The target is a CBS domain-containing protein.

Target sequence: MFTIEAIMSTELVTVAPSASLAEARSLLHKHRIHHLPVVNAGNDLVGLITLTDLLAATDSKLRDSDSRIHATDICITEVMVTDVITVDARASLRQAALFIEKHKIGCLPVISNGKLEGIITDTDFVAVAINLLEMLEETEQDDEDLDDDGDDVEYQESA

Starting binder: SFKNLKFDEDMIFSILKELRSMARRKDIDEIVKNVPDPEDAEKLKRLLRLLKSMDEEEIEELAKFMFRKLNQ

This is the structural model for those sequences.
């Protein structure tokens, strides 16, 4: 029985709720990631920032400046999503996929004992799909090298 | 890493359904743009195009076929 723990990303870059928009943007760029979980000191998930939402908020807030509002002056709590859809670490791949499809989300945080353990994204599903296709190809190549009959004969009288 | 994964039929079915969902909401070229091996990218593109037009019963049959191939 495979759980989502087997496919989830566990090398997480996170940010504190006290961070600025500029700091969050820097982390997203530095680590080449598109989703940034916001966690408090206890490692409780309190929000999620997407690169798309961050860029939209940066453009809107800076364009609307009657003044010189800088990204260092904007707290990420003003732009983060707080009603974050999550899944338990013991969930099945089927359950995770259904949540992603139902809620049309690009990142699904994985929680265990109230704490952030990982994330699942479309990139993880692509990686698993490639692995599946490579394994199928290896099986096909082995058969071709050894026998090259290519048939699906279920029964053959040998004696 | 995924090398220790054993794909059962339900897992394959779930992967195929999610791939279909991605192909219906995203450009297939965007889905595969970061796949390093061009041959793998082309194979995934063909699978995504196929899945995009399939219903759930057809995906179930494909999952059974893939599962059988992996266990032969």
């Amino acid at each position: 029985m495979f759980t989502i723990e087997a496919i989830m990303s566990t090398e997480l870059v996170t940010v504190a709720p006290s961070a600025s928009l500029a700091e969050a943007r820097s982390l997203l760029h530095k680590h080449r990631i598109h989703h940034l979980p916001v966690v408090n000191a206890g490692n409780d998930l309190v929000g999620l920032i997407t690169l798309t939402d961050l860029l939209a908020a940066t453009d809107s807030k800076l364009r609307d400046s009657d003044s010189r509002i800088h990204a260092t002056d904007i707290c990420i709590t003003e732009v983060m999503v707080t009603d974050v859809i999550t899944v338990d670490a013991r969930a099945s791949l089927r359950q995770a996929a259904l949540f992603i499809e139902k809620h049309k989300i690009g990142c699904l945080p994985v929680i265990s004992n109230g704490k952030l353990e990982g994330i699942i994204t479309d990139t993880d599903f692509v990686a698993v799909a490639i692995n599946l296709l490579e394994m199928l190809e290896e099986t096909e190549q082995d058969d071709e090298d050894l026998d090259d009959d290519g048939d699906d004969v279920e029964y053959q009288e040998s004696a | 890493s995924f090398k220790n994964l054993k794909f059962d039929e339900d897992m394959i079915f779930s992967i195929l359904k999610e791939l279909r969902s991605m192909a219906r909401r995203k450009d297939i070229d965007e889905i595969v743009k970061n796949v390093p091996d061009p041959e793998d990218a082309e194979k995934l593109k063909r699978l995504l195009r196929l899945l995009k037009s399939m219903d759930e019963e057809e995906i179930e049959e494909l999952a059974k076929f893939m599962f059988r191939k992996l266990n032969q």

All structures and binding effects described here are computed, and none has been measured.

The L5I mutant is predicted to bind about as well as the starting design. Leucine in this binder loop rests against target F2, whereas isoleucine only grazes target A6, I7, N131 and M135. The mutation is not kept.

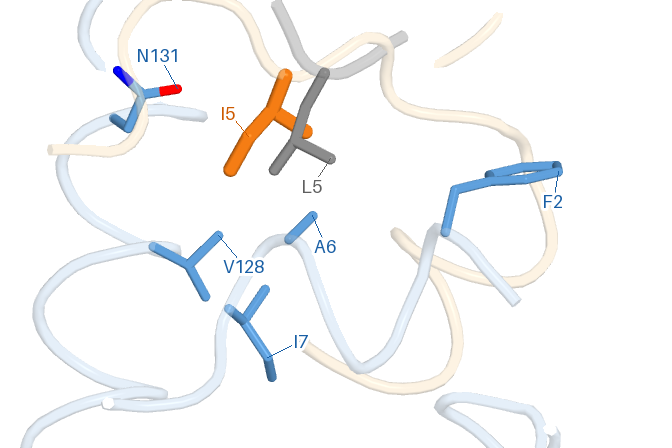
L5I beside target F2, A6, I7, V128 and N131, with the old side chain gray, the new one orange and target residues blue. Only one of the repeated predictions is pictured each time, with dashes for its possible hydrogen bonds; the text follows the consensus of the predictions, so the two can differ.

Following F7L and F13M, predicted binding is far weaker. Binder F7 lies against target V128, L132 and M135, while F13, in the binder's first helix, brushes target R94. The mutant cannot be placed reliably on the target. Losing either aromatic ring could be responsible, and both mutations are dropped.

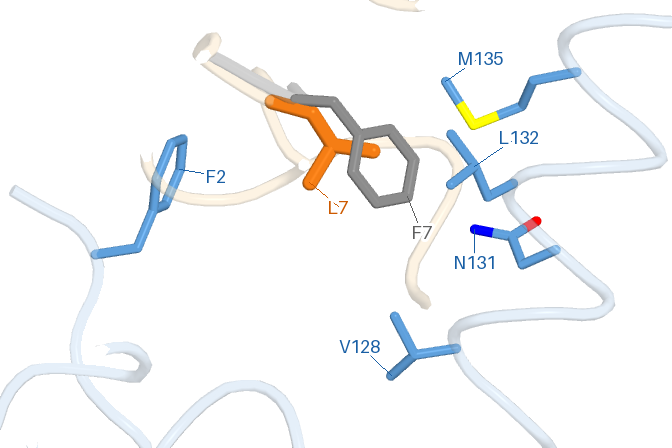
F7L with target F2, V128, N131, L132 and M135.

Together, L5I, K6N and D40L leave predicted affinity essentially unchanged. Binder I5 contacts target F2, and N6 has no steady partner. In the binder's third helix, L40 removes a negative charge near target E134 and reaches target L133, but binder L47 loses that same residue. These effects may cancel, and none of the mutations is kept.

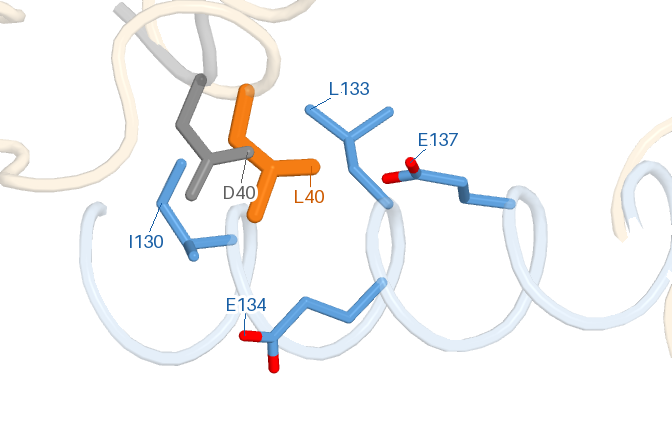
D40L with target I130, L133, E134 and E137.

The mutant combining F7Y, K26R and K69R is predicted to bind better and becomes the current lead. Y7 retains the ring's hydrophobic contacts and adds hydrogen bonds to target N131 and the backbone of target V128 and L132. R26 preserves a salt bridge to target D122. In the fourth helix, K69 only skims the target, whereas R69 lies along target L136 and E140 and pairs with D143. Tyrosine's hydrogen bonds are a plausible source of the gain, though it is not tested alone.

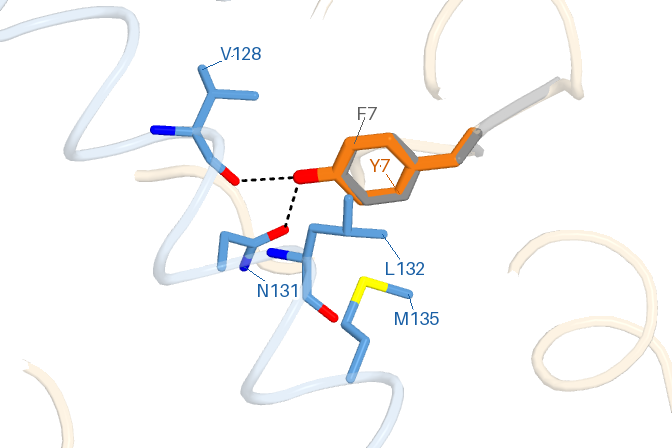
F7Y with target V128, N131, L132 and M135.

K17F gives a stronger predicted binder than the current lead and is carried forward. The lysine, in the first helix, has no lasting target contact, but phenylalanine settles against target A97, L98 and E101. Nearby, binder E18 and S21 also gain contacts. The ring probably helps by covering nonpolar surface that lysine leaves unused.

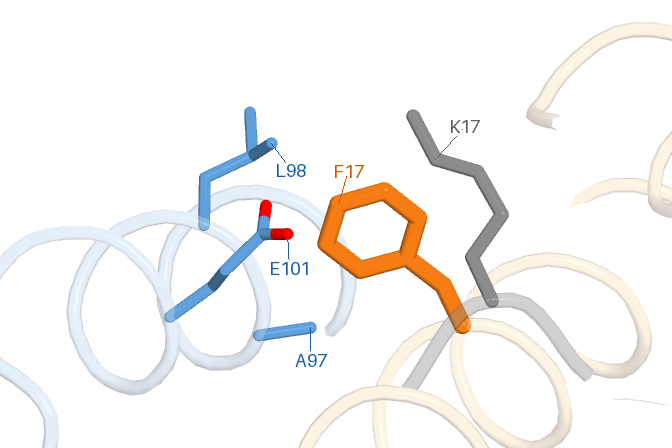
K17F with target A97, L98 and E101.

With F13W and S14A, the binder is expected to hold the target more tightly, and both mutations stay. The larger W13 ring keeps target R94 and extends to L98. A14 still touches target L93 but gives up serine's hydrogen bond to the backbone of R94. Extra hydrophobic coverage may outweigh that loss, although the two contributions cannot be separated.

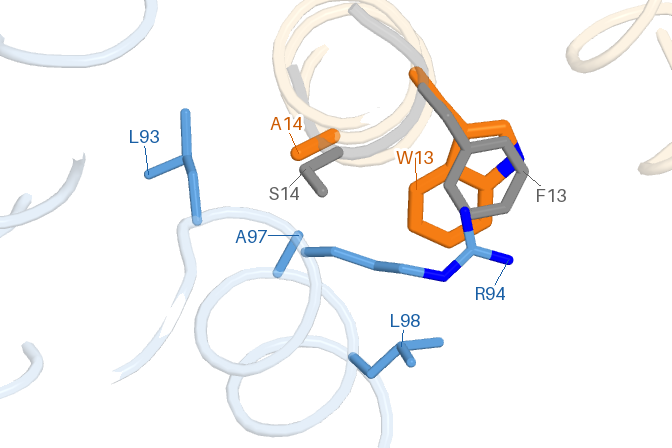
F13W and S14A with target L93, R94, A97 and L98.

Reverting with R69K leaves modelled affinity about where it is. In the current lead's model, R69 only lightly touches target L136, T139, E140 and D143, while lysine forms a salt bridge with D143. Either cation seems to serve, which suggests that K69R contributes little to the earlier gain. R69 remains.

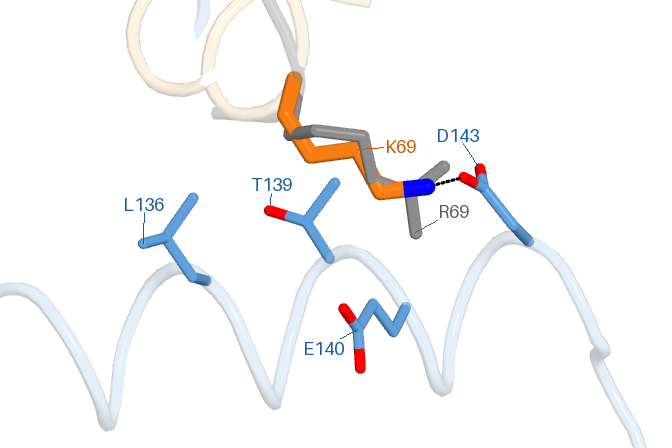
R69K with target L136, T139, E140 and D143.

Against the current lead, L70I with Q72K is computed to be equivalent. Isoleucine covers target M135 and L136 just as leucine does. At the binder's C-terminus, K72 turns a glancing contact with target D143 into a salt bridge. Exposed ion pairs often yield little because they compete with water. Neither mutation is adopted.

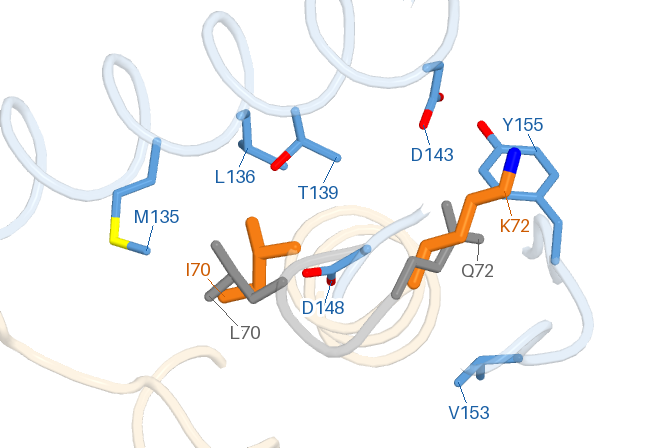
L70I and Q72K with target M135, L136, T139, D143, D148, V153 and Y155.

The A14G and R46F mutant is no different from the current lead in predicted binding. Glycine loosens the contact with target L93, but binder M11 and I15 pick that residue up, perhaps compensating. Position 46, in the third helix, makes no steady target contact as either residue. The lead is unchanged.

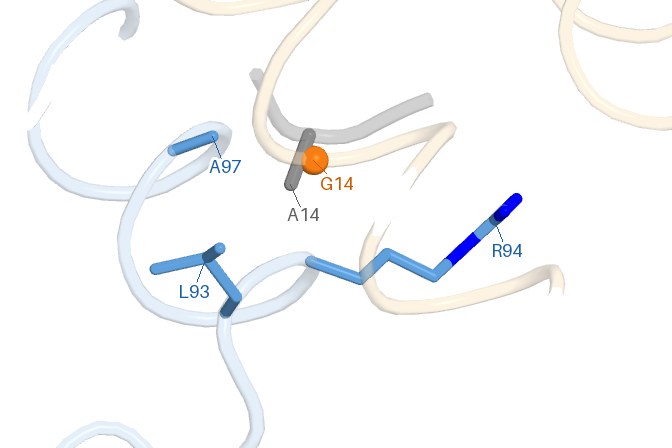
A14G with target L93, R94 and A97.

Following D40N and K43F, the binder is expected to bind about as strongly as before. N40 replaces a like-charge encounter with target E134 by a hydrogen bond. F43, however, forfeits the salt bridge to target E137 and hardly reaches L133. A gain may be offsetting a loss, and both are set aside.

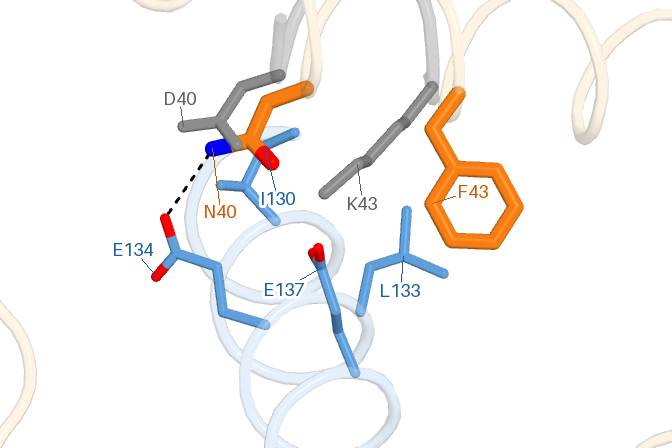
D40N and K43F with target I130, L133, E134 and E137.

F2Y and E18R together raise predicted affinity, making this mutant the current lead. Near the binder's N-terminus, Y2 keeps target A127, V128 and N131 but loses I7. In the first helix, E18 sits near the like-charged target D122, whereas R18 forms salt bridges with target D122 and E101 and lies against A97, I100 and F125. Binder R25 switches from D122 to E101. Turning repulsion into attraction is the likelier explanation, though E18R is not isolated.

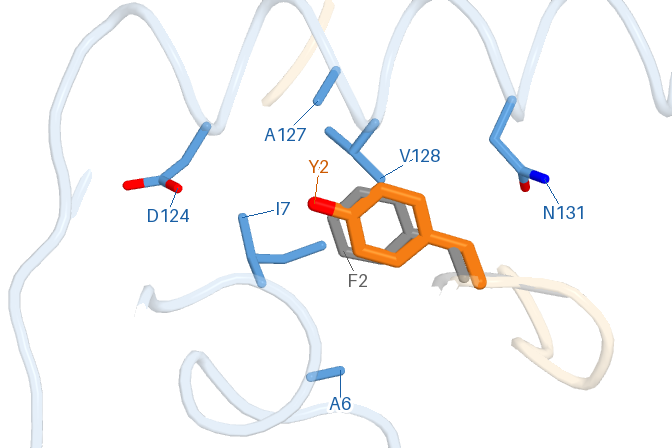
F2Y with target A6, I7, D124, A127, V128 and N131.

Compared with the current lead, the mutant carrying L19M, S21Y and L70V is predicted to bind worse. M19 spreads from target A129 to F125 and V126, and the smaller V70 still meets target M135 and L136. Y21 leans on target E101 without serine's hydrogen bond, and binder R18 and R25 lose their salt bridges to it. The bulky ring may disrupt this polar network. All three mutations are discarded.

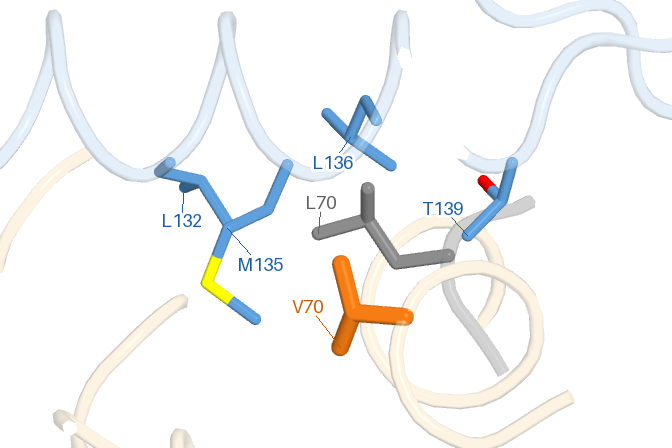
L70V with target L132, M135, L136 and T139.

Combining D8Y, M11A and L19F gives predicted binding on a par with the current lead. Loop residue Y8 hydrogen-bonds to the backbone of target M1 and touches F2. A11 trades target I7 for F2 and L93, and F19 adds target F125 and V126. Meanwhile, binder Y7 loses its hydrogen bonds to target V128 and N131, possibly cancelling these gains. Nothing is carried forward.

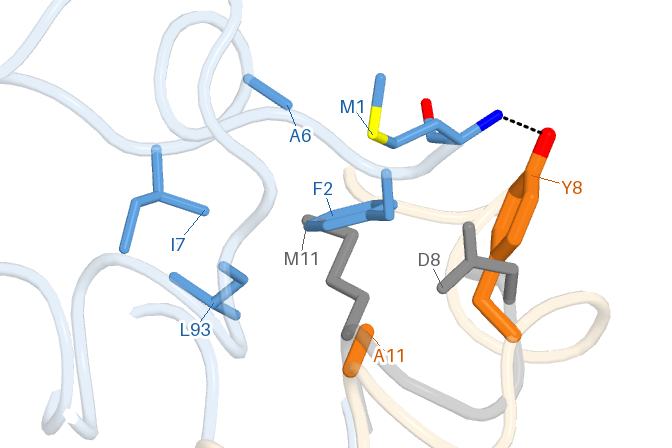
D8Y and M11A with target M1, F2, A6, I7 and L93.

After Y7I, I12A and W13Q, modelled binding is far weaker, and the mutant is dropped. These mutations remove Y7's ring and hydrogen bonds, shorten binder I12 where it meets target L132, and take away the ring covering target R94 and L98. No dependable bound arrangement emerges. As with F7L and F13M, both aromatics go at once, so their individual importance stays unresolved.

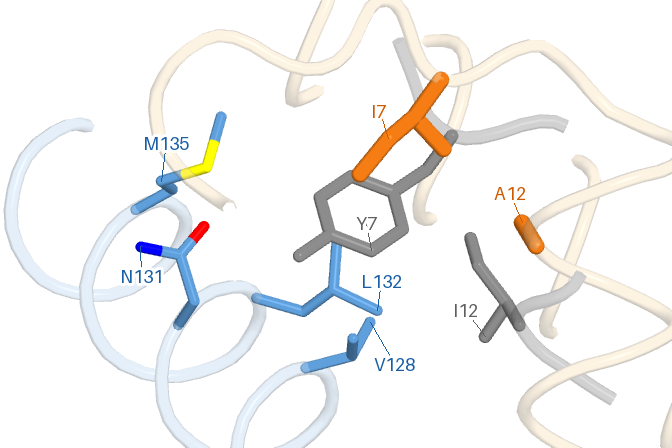
Y7I and I12A with target V128, N131, L132 and M135.

F17Y has no appreciable effect on predicted affinity. Tyrosine covers the same target residues, A97, L98 and E101, and its hydroxyl gains no hydrogen bond. The ring appears to be what matters here, and F17 stays.

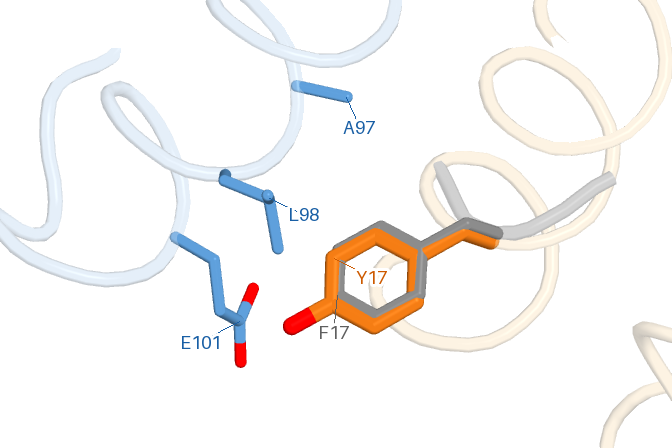
F17Y with target A97, L98 and E101.

The M11I mutant is computed to match the current lead. Early in the first helix, methionine touches target I7, while isoleucine touches target T3 instead. The position seems tolerant, and M11 is retained.

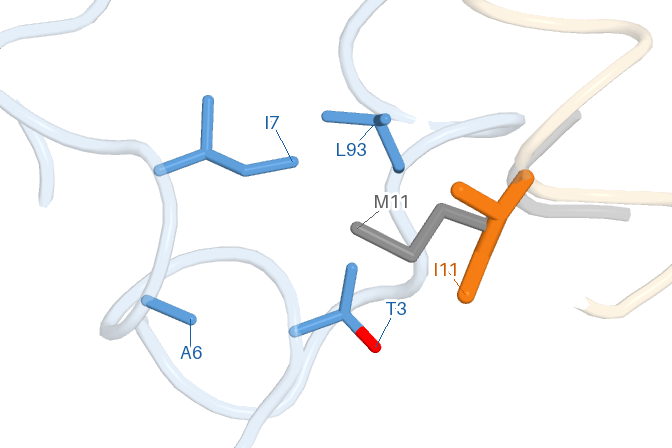
M11I with target T3, A6, I7 and L93.

The mutant with K6E, Y7H and D8F is a weaker predicted binder than the current lead. Position 6 has no steady partner before or after. H7 contacts target F2, abandoning tyrosine's hydrogen bonds and its seat on target V128 and L132. F8 reaches target F2 and L132, but binder Y2 loses its contacts. The loop appears to rearrange, plausibly because Y7 no longer anchors it. These mutations are not kept.

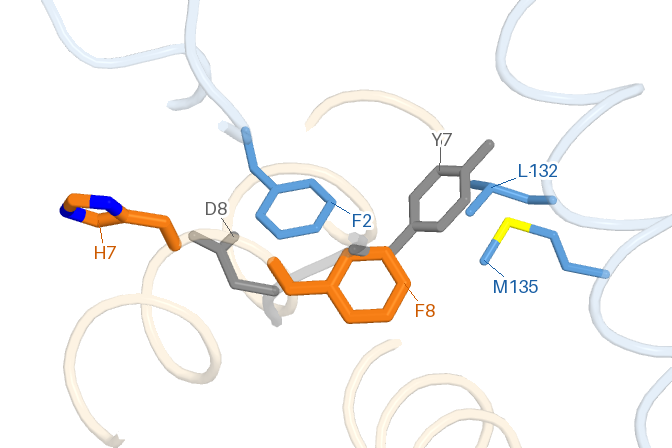
Y7H and D8F with target F2, L132 and M135, the old binder overlaid on the new pose.

The best design overall carries F2Y, F7Y, F13W, S14A, K17F, E18R, K26R and K69R. It has a confidently modelled interface and is predicted to bind far better than the starting design.

Final binder: SYKNLKYDEDMIWAILFRLRSMARRRDIDEIVKNVPDPEDAEKLKRLLRLLKSMDEEEIEELAKFMFRRLNQ

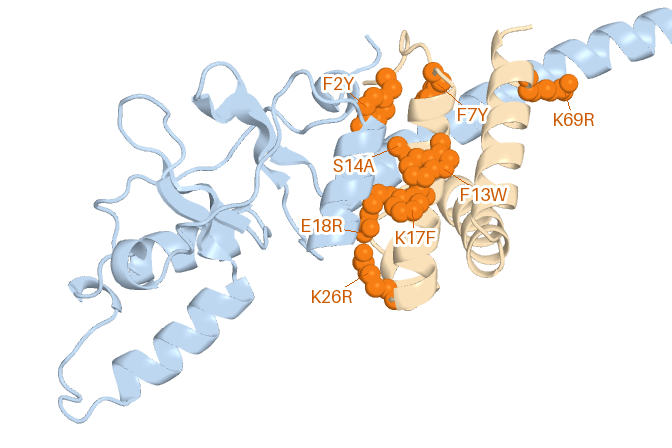
The final complex, with the target pale blue, the binder pale orange and side chains that differ from the start as orange spheres.

The predictions favor a binder that covers the target's hydrophobic helical surfaces and complements the acidic residues beside them. Binder position 7 suits tyrosine, which both contacts and hydrogen-bonds to the target's V128 to L132 stretch. Position 13 suits a large aromatic against target R94 and L98. Position 17 wants phenylalanine or tyrosine over target A97 and L98, the only gain traced to a single mutation. Nonpolar binder residues 12, 15, 19, 44, 47, 66 and 70 continue the coverage along the target helix from V128 to L136.

Near target E101 and D122, the models favor arginine at binder position 18, accompanied by cations at 25 and 26 and a small hydrogen-bonding residue at 21. Positions 5, 11 and 69 tolerate conservative changes. The predictions argue against removing the aromatics at 7 and 13 together and, more tentatively, against histidine at 7, an acid at 18 or bulk at 21.